An acidic surface with exposed hydrophobic side chains asks two things of a binder: it must cover the nonpolar patch, and it must compensate the nearby carboxylates for any water it displaces. This site on a DUF302 domain-containing protein from Caldilineaceae posed that problem, with methionine and aromatic residues on its strands and aspartates in the adjoining loops. The binder was an antibody Fv. None of these designs was made or assayed, and all structures and outcomes were computed.

Target sequence: MDVASFIEETLLGLAGIPQIVDSMVNVEGPVADGFGFVDDALYLRFYFNERTGTTAFALIQSDERVWGIDCDNRRGWHLHPVDAAQRHEPSDPKTIGEIMGLIAAALEAIVSSAS

Starting Fv: VH: QVQLQESGPGLVAPSQSLSITCTVSGFSLTRYTVNWVRQPPGKGLEWLGMISSKGSTAYNSALKSRLSISKDNSKSQVFLKMNSLHTDDTARYYCARLGLTNKNYWGQGTTVTVSS VL: DIVLTQSPASLSASVGETVTITCRASGNIGGRLAWYQQKQGKSPQLLVYYANRLADGVPSRFSGSGSGTQYSLKINSLQPDDFGSYYCQHRDKGYTFGGGTKLEIK

Binder residues are marked HC (heavy chain) or LC (light chain), and unmarked residues belong to the target. Numbering runs sequentially along each chain and follows no antibody scheme. Each design was built on, and compared with, the best one so far, called the template.

The first design had tyrosine in place of HC Ser52, a CDR-H2 residue that only grazed Ser62 and Glu64. The swap did essentially nothing to predicted binding. The ring lay against Asp63, apparently with no net benefit, and the template was kept.

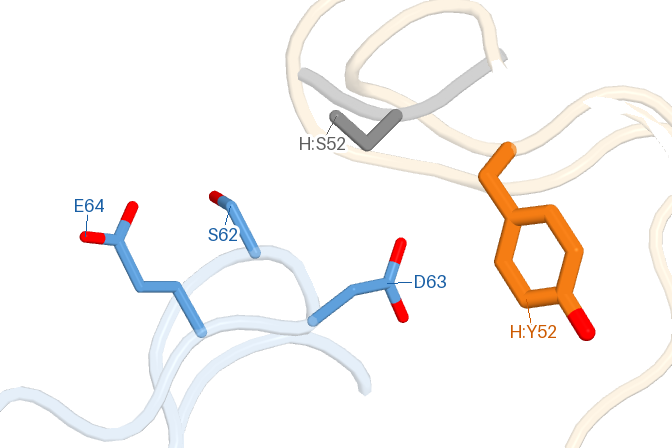
Tyrosine (orange) in place of HC Ser52 (gray), with target residues Ser62, Asp63 and Glu64 (blue). Only one of the repeated predictions is pictured each time, with dashes for its possible hydrogen bonds; a bond that most other predictions lack is treated as absent in the text.

Serine in place of HC Thr33 removed a methyl group from a CDR-H1 residue that hydrogen-bonded to Asp63. This seemed to leave predicted affinity where it was. Serine made the same bond, suggesting that the methyl contributed little.

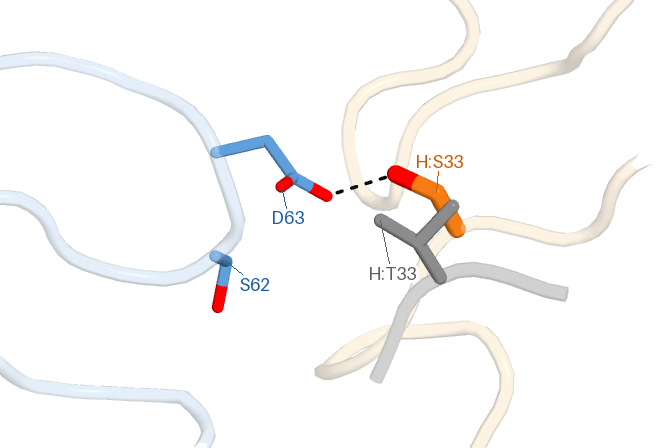
Serine in place of HC Thr33, with target Ser62 and Asp63.

The next design combined lysine in place of HC Leu100 with methionine in place of LC Tyr50. The CDR-H3 leucine had rested on Phe35, Phe37 and Tyr43, and the CDR-L2 tyrosine on Met24, Val25 and Phe35. With both swaps present, modelled binding was weaker than for the template. Lysine kept the aromatic contacts and added a backbone hydrogen bond with Asp40, while methionine touched Met24 and Phe37. HC Arg31 reached Ala114, but LC Tyr49 and LC Arg53 came off Met24, and LC Gly68 lost its bond to Glu28. Either a charge on the hydrophobic patch or the loosened light chain could have been responsible.

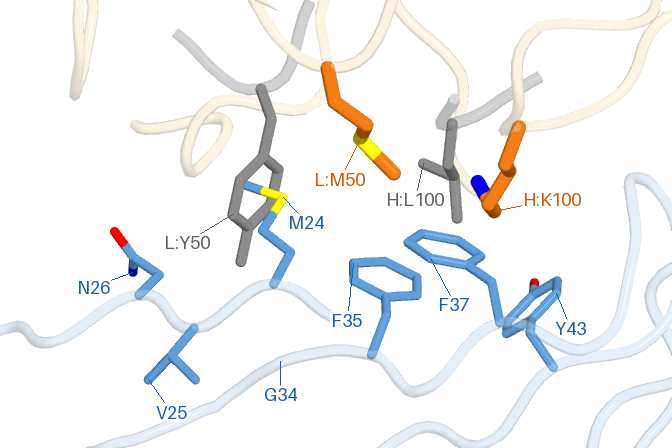
Lysine in place of HC Leu100 and methionine in place of LC Tyr50, with target Met24, Val25, Phe35, Phe37 and Tyr43.

Methionine in place of HC Lys54 removed a CDR-H2 charge that made only glancing contact with Glu64. Following the swap, the Fv was predicted to bind about as strongly as before. Methionine packed against Glu64, but neither that contact nor the lost charge appeared decisive.

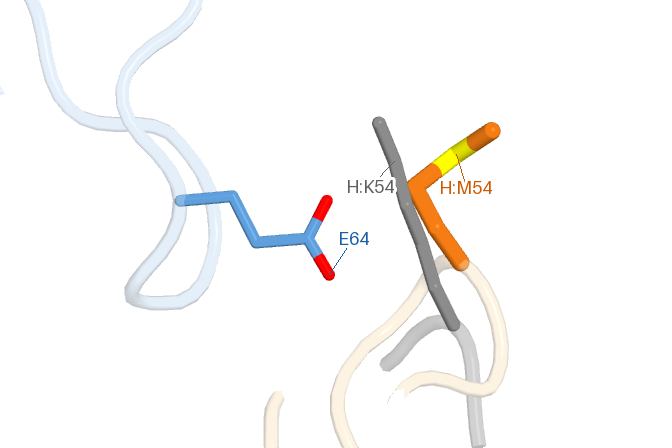
Methionine in place of HC Lys54, with target Glu64.

Valine in place of LC Tyr49 shortened a framework side chain that leaned on Met24. This design ranked far below the template as a predicted binder. No reliable model of the complex emerged, so its contacts were unknown, though valine may have been too short to reach the methionine.

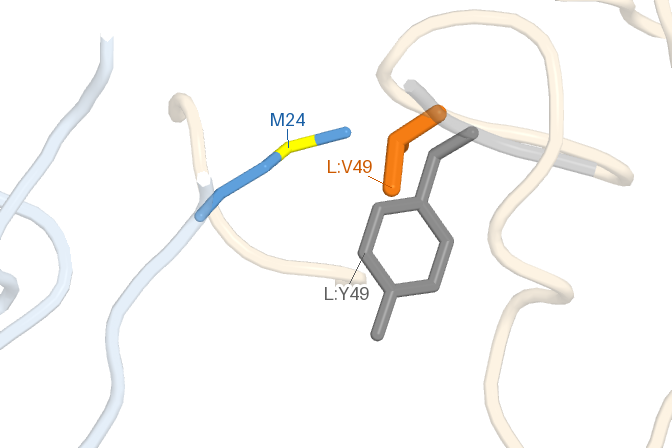
Valine in place of LC Tyr49, with target Met24.

Leucine in place of LC Tyr50 put an aliphatic side chain where the ring had covered Met24, Val25 and Phe35. Its effect was to reduce predicted binding. The Fv could not be placed with confidence, but the result suggested that hydrophobicity alone was insufficient here.

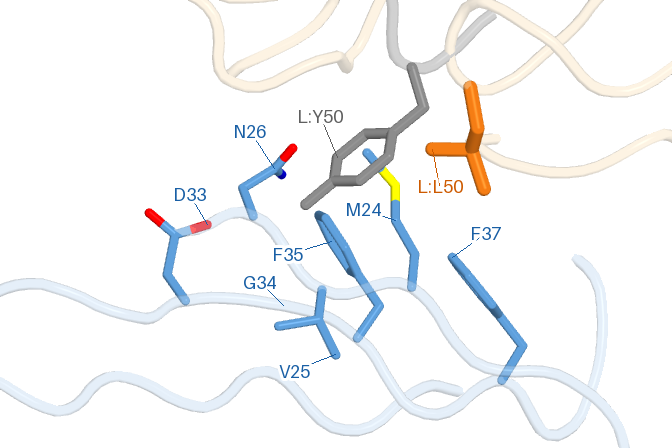
Leucine in place of LC Tyr50, with target Met24, Val25, Phe35 and Phe37.

In CDR-H3, glycine in place of HC Thr101 was paired with serine in place of HC Lys103. The threonine had touched Phe37, and the lysine Asp40. The pair appeared to leave computed affinity lower. The bound arrangement was uncertain. Lost packing or the loss of a positive charge near Asp40 were plausible causes, which this design could not separate.

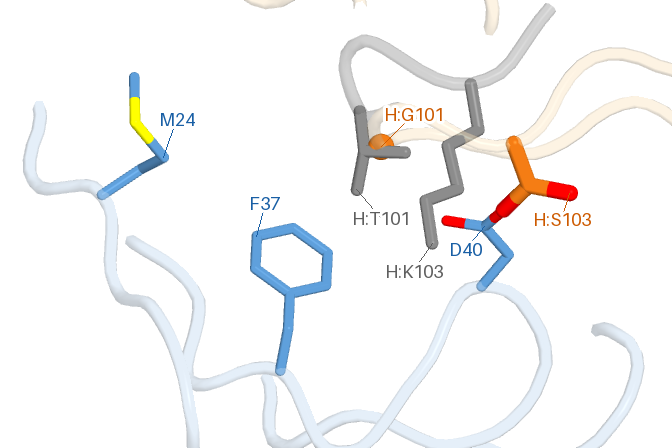
Glycine in place of HC Thr101 and serine in place of HC Lys103, with target Met24, Phe37 and Asp40.

Leucine in place of HC Tyr32 changed a CDR-H1 residue that sat against Asp40 and Ala41. With leucine there, predicted binding was about the same as for the template. Both contacts survived, so this spot seemed to need neither the ring nor its hydroxyl.

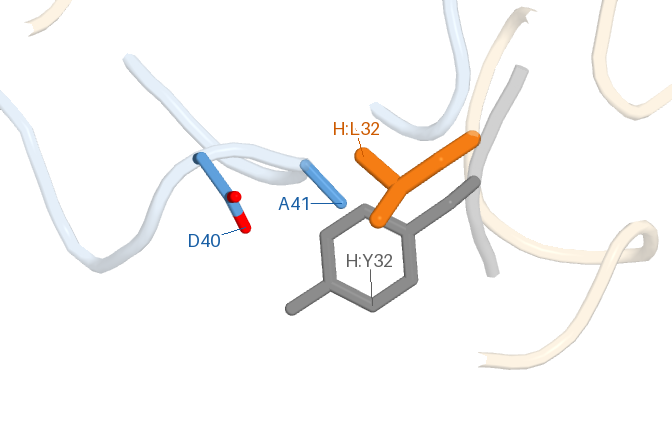
Leucine in place of HC Tyr32, with target Asp40 and Ala41.

Serine in place of HC Gly99 added a side chain at a CDR-H3 position that had no consistent contact with the target. After this swap, the Fv was expected to bind more strongly. Serine settled against Asp40, perhaps filling a small gap or restraining a flexible loop. This design became the template.

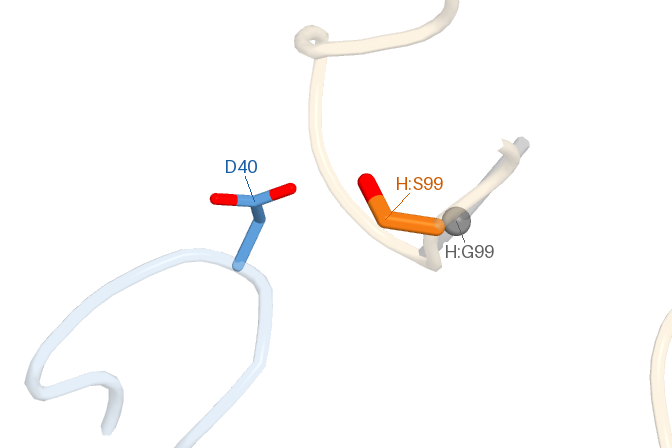
Serine in place of HC Gly99, with target Asp40.

In CDR-L2, methionine in place of LC Tyr50 came with isoleucine in place of LC Arg53. The tyrosine had covered Met24 and Phe35. The arginine had formed a salt bridge with Asp22, bonded to the Ser23 backbone and touched Met24. The prediction put this design far below the template. It gave no trustworthy bound structure, but isoleucine could supply neither of arginine's polar interactions, which may have compounded the loss of the ring.

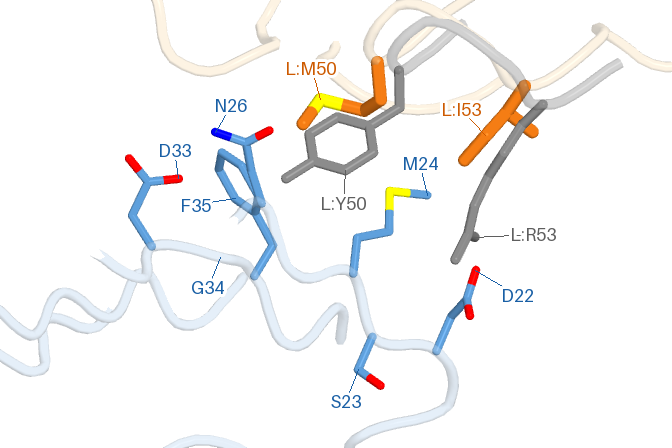
Methionine in place of LC Tyr50 and isoleucine in place of LC Arg53, with target Asp22, Ser23, Met24 and Phe35.

Glycine in place of HC Thr101 was then tried alone, on a template where the threonine contacted both Phe37 and Asp40. The swap sharply reduced predicted binding. Glycine merely brushed Met24 and Phe37, so lost packing and a looser loop were likely reasons. Because the template had changed, the result did not reveal the part HC Lys103 had played in the earlier pair.

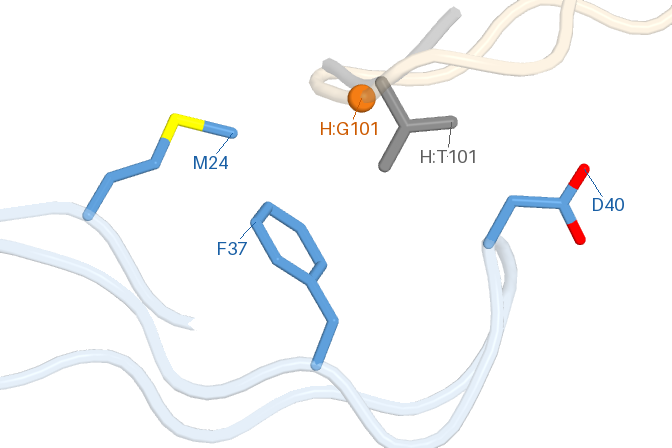
Glycine in place of HC Thr101, with target Met24, Phe37 and Asp40.

Asparagine in place of LC Tyr50 set a small amide where the ring had met Met24 and Phe35. This seemed to leave predicted affinity lower. Asparagine kept only the Met24 contact. Together with the leucine result, this suggested that a broad aromatic face was what suited this part of the patch.

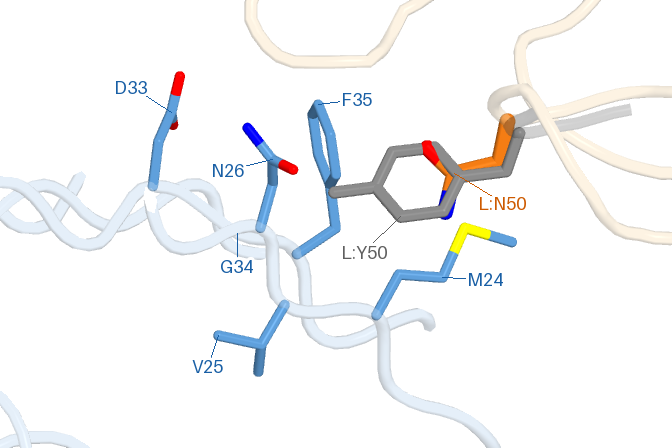
Asparagine in place of LC Tyr50, with target Met24, Val25 and Phe35.

Glycine in place of HC Tyr32 removed a side chain that rested on Ala41 in the template. With glycine there, computed binding was much weaker. No dependable placement of the Fv was found. Since leucine had been tolerated on the earlier template, the position probably needed bulk, either to meet the target or to support CDR-H1.

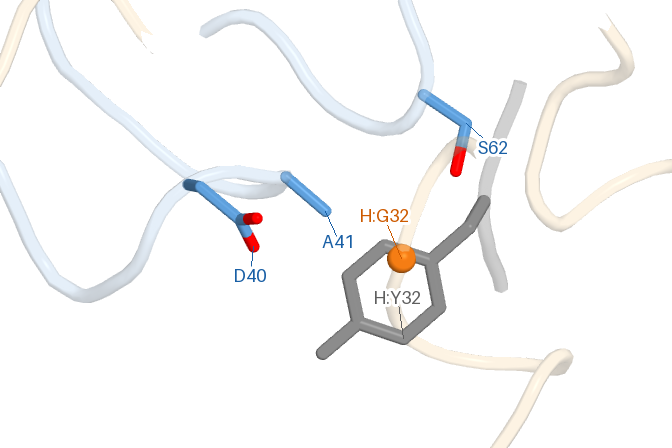
Glycine in place of HC Tyr32, with target Asp40, Ala41 and Ser62.

Tyrosine in place of LC Arg32 neutralized a CDR-L1 residue that lay on Phe35, close to the like charge of Arg45. Following the swap, the Fv was predicted to bind more weakly. Tyrosine touched Met24, Asn26 and Phe35, and contacts appeared elsewhere with Val25, Ser62 and Glu64. However, HC Leu100 lost Tyr43, LC Tyr50 lost Phe35 and LC Arg53 lost Met24. Disturbing that packing may have cost more than any relief of repulsion returned.

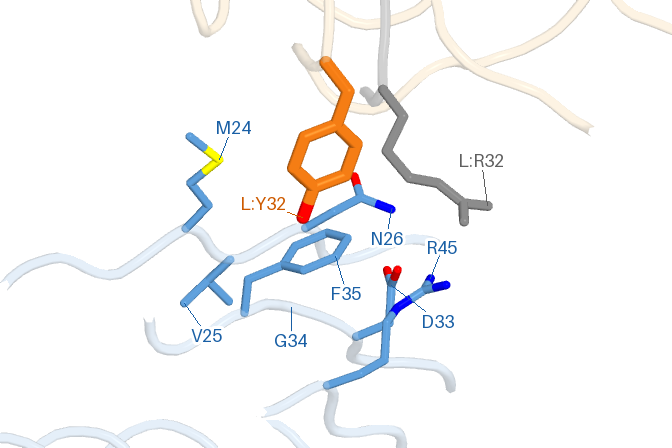
Tyrosine in place of LC Arg32, with target Met24, Asn26, Phe35 and Arg45.

Glycine in place of HC Arg97 was combined with asparagine in place of HC Ser99. Both CDR-H3 residues had engaged Asp40, the arginine through a salt bridge and the serine by packing. The design ranked far below the template in expected binding. Its bound geometry was unresolved. Loss of the salt bridge was a plausible cause, although crowding by asparagine could not be excluded.

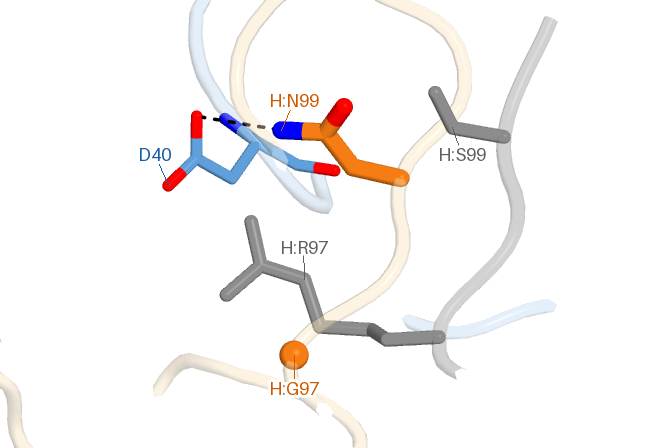
Glycine in place of HC Arg97 and asparagine in place of HC Ser99, with target Asp40.

Leucine in place of LC Gly31 added bulk at a CDR-L1 position that scarcely reached Asn26. The effect was to improve predicted binding. Leucine packed against Asn26, and across the interface HC Thr33 gained a hydrogen bond to the Ser62 backbone. The side chain probably filled unused space beside the strand, and it was carried into the new template.

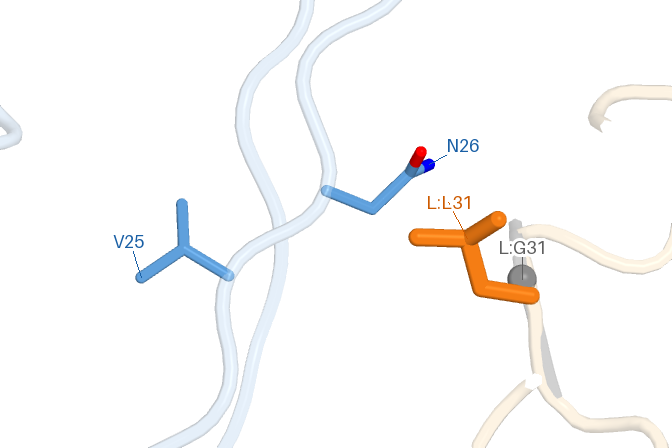
Leucine in place of LC Gly31, with target Val25 and Asn26.

Leucine in place of HC Ser52 came together with lysine in place of LC Arg91. By now the serine touched and hydrogen-bonded to Glu64, while the CDR-L3 arginine formed a salt bridge with Asp63. The pair appeared to leave modelled affinity higher. Leucine lay across Asp63 and Glu64, and lysine kept the salt bridge. HC Arg31 traded its salt bridge with Asp39 for packing against Ala114 and a bond to that residue's backbone, while HC Met50 left Asp63. Leucine's fit may have helped, but tyrosine there had brought no gain, and neither swap was tested alone. Both entered the template.

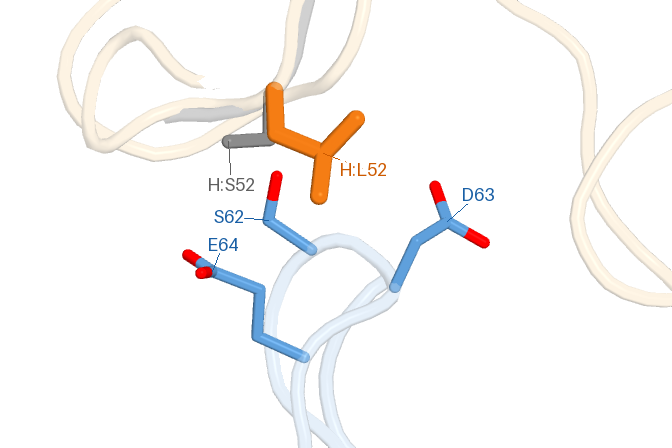
Leucine in place of HC Ser52, with target Ser62, Asp63 and Glu64.

Alanine in place of HC Ser99 took the hydroxyl off a side chain that sat against Asp40. With alanine there, predicted binding was weaker than for the template. Alanine still touched Asp40, though HC Arg31 no longer packed against Ala114. The hydroxyl seemed to matter, but the contacts did not show why.

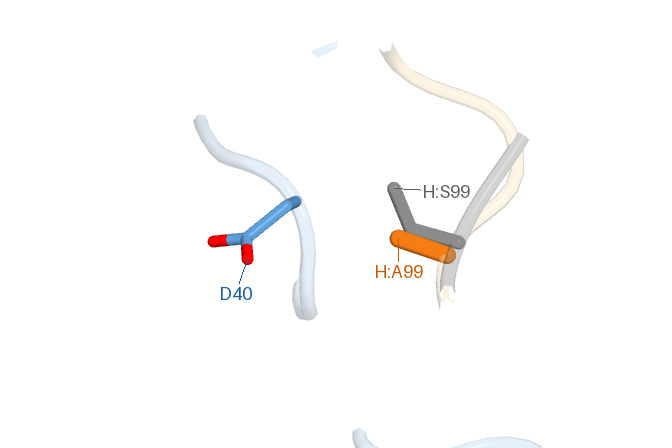
Alanine in place of HC Ser99, with target Asp40.

The best design overall carried serine in place of HC Gly99, leucine in place of HC Ser52, leucine in place of LC Gly31 and lysine in place of LC Arg91. It was predicted to bind far better than the starting Fv, and its interface was modelled with confidence.

Final Fv: VH: QVQLQESGPGLVAPSQSLSITCTVSGFSLTRYTVNWVRQPPGKGLEWLGMILSKGSTAYNSALKSRLSISKDNSKSQVFLKMNSLHTDDTARYYCARLSLTNKNYWGQGTTVTVSS VL: DIVLTQSPASLSASVGETVTITCRASGNIGLRLAWYQQKQGKSPQLLVYYANRLADGVPSRFSGSGSGTQYSLKINSLQPDDFGSYYCQHKDKGYTFGGGTKLEIK

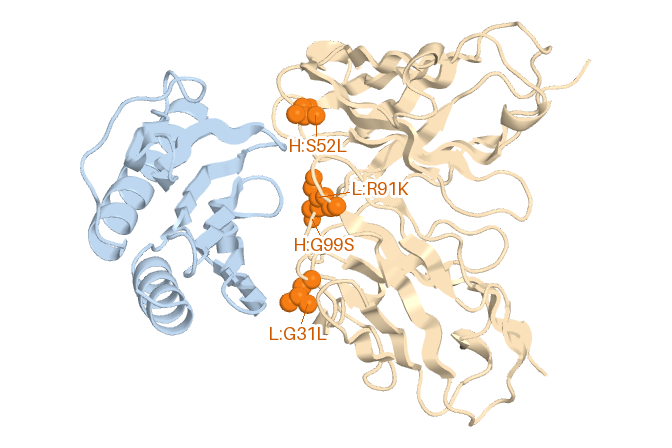
The whole final complex, with the target in pale blue, the binder in pale orange and the side chains that differ from the start as orange spheres.

Over the hydrophobic strands, the predictions favored keeping the original packing: LC Tyr49 on Met24, LC Tyr50 across Met24, Val25 and Phe35, and HC Thr101 on Phe37 and Asp40. HC Leu100 covered Phe35, Phe37 and Tyr43, although it was never changed alone. LC Arg32 was preferred to tyrosine on Phe35, despite the nearby Arg45.

Around that patch, the favored design met aspartates with positive charges, pairing HC Arg97 with Asp40, LC Arg53 with Asp22 and LC Lys91 with Asp63. The evidence for these came from modelled contacts and paired swaps. Threonine or serine served at HC position 33, and tyrosine or leucine at HC position 32. Predicted gains came from giving side chains to little-used glycines, as with HC Ser99 beside Asp40 and LC Leu31 on Asn26, and from HC Leu52 together with LC Lys91. The predictions argued against smaller residues at LC positions 49 and 50, glycine at HC positions 32 and 101, alanine at HC position 99, and swaps that stripped Asp22 or Asp40 of its arginine partner.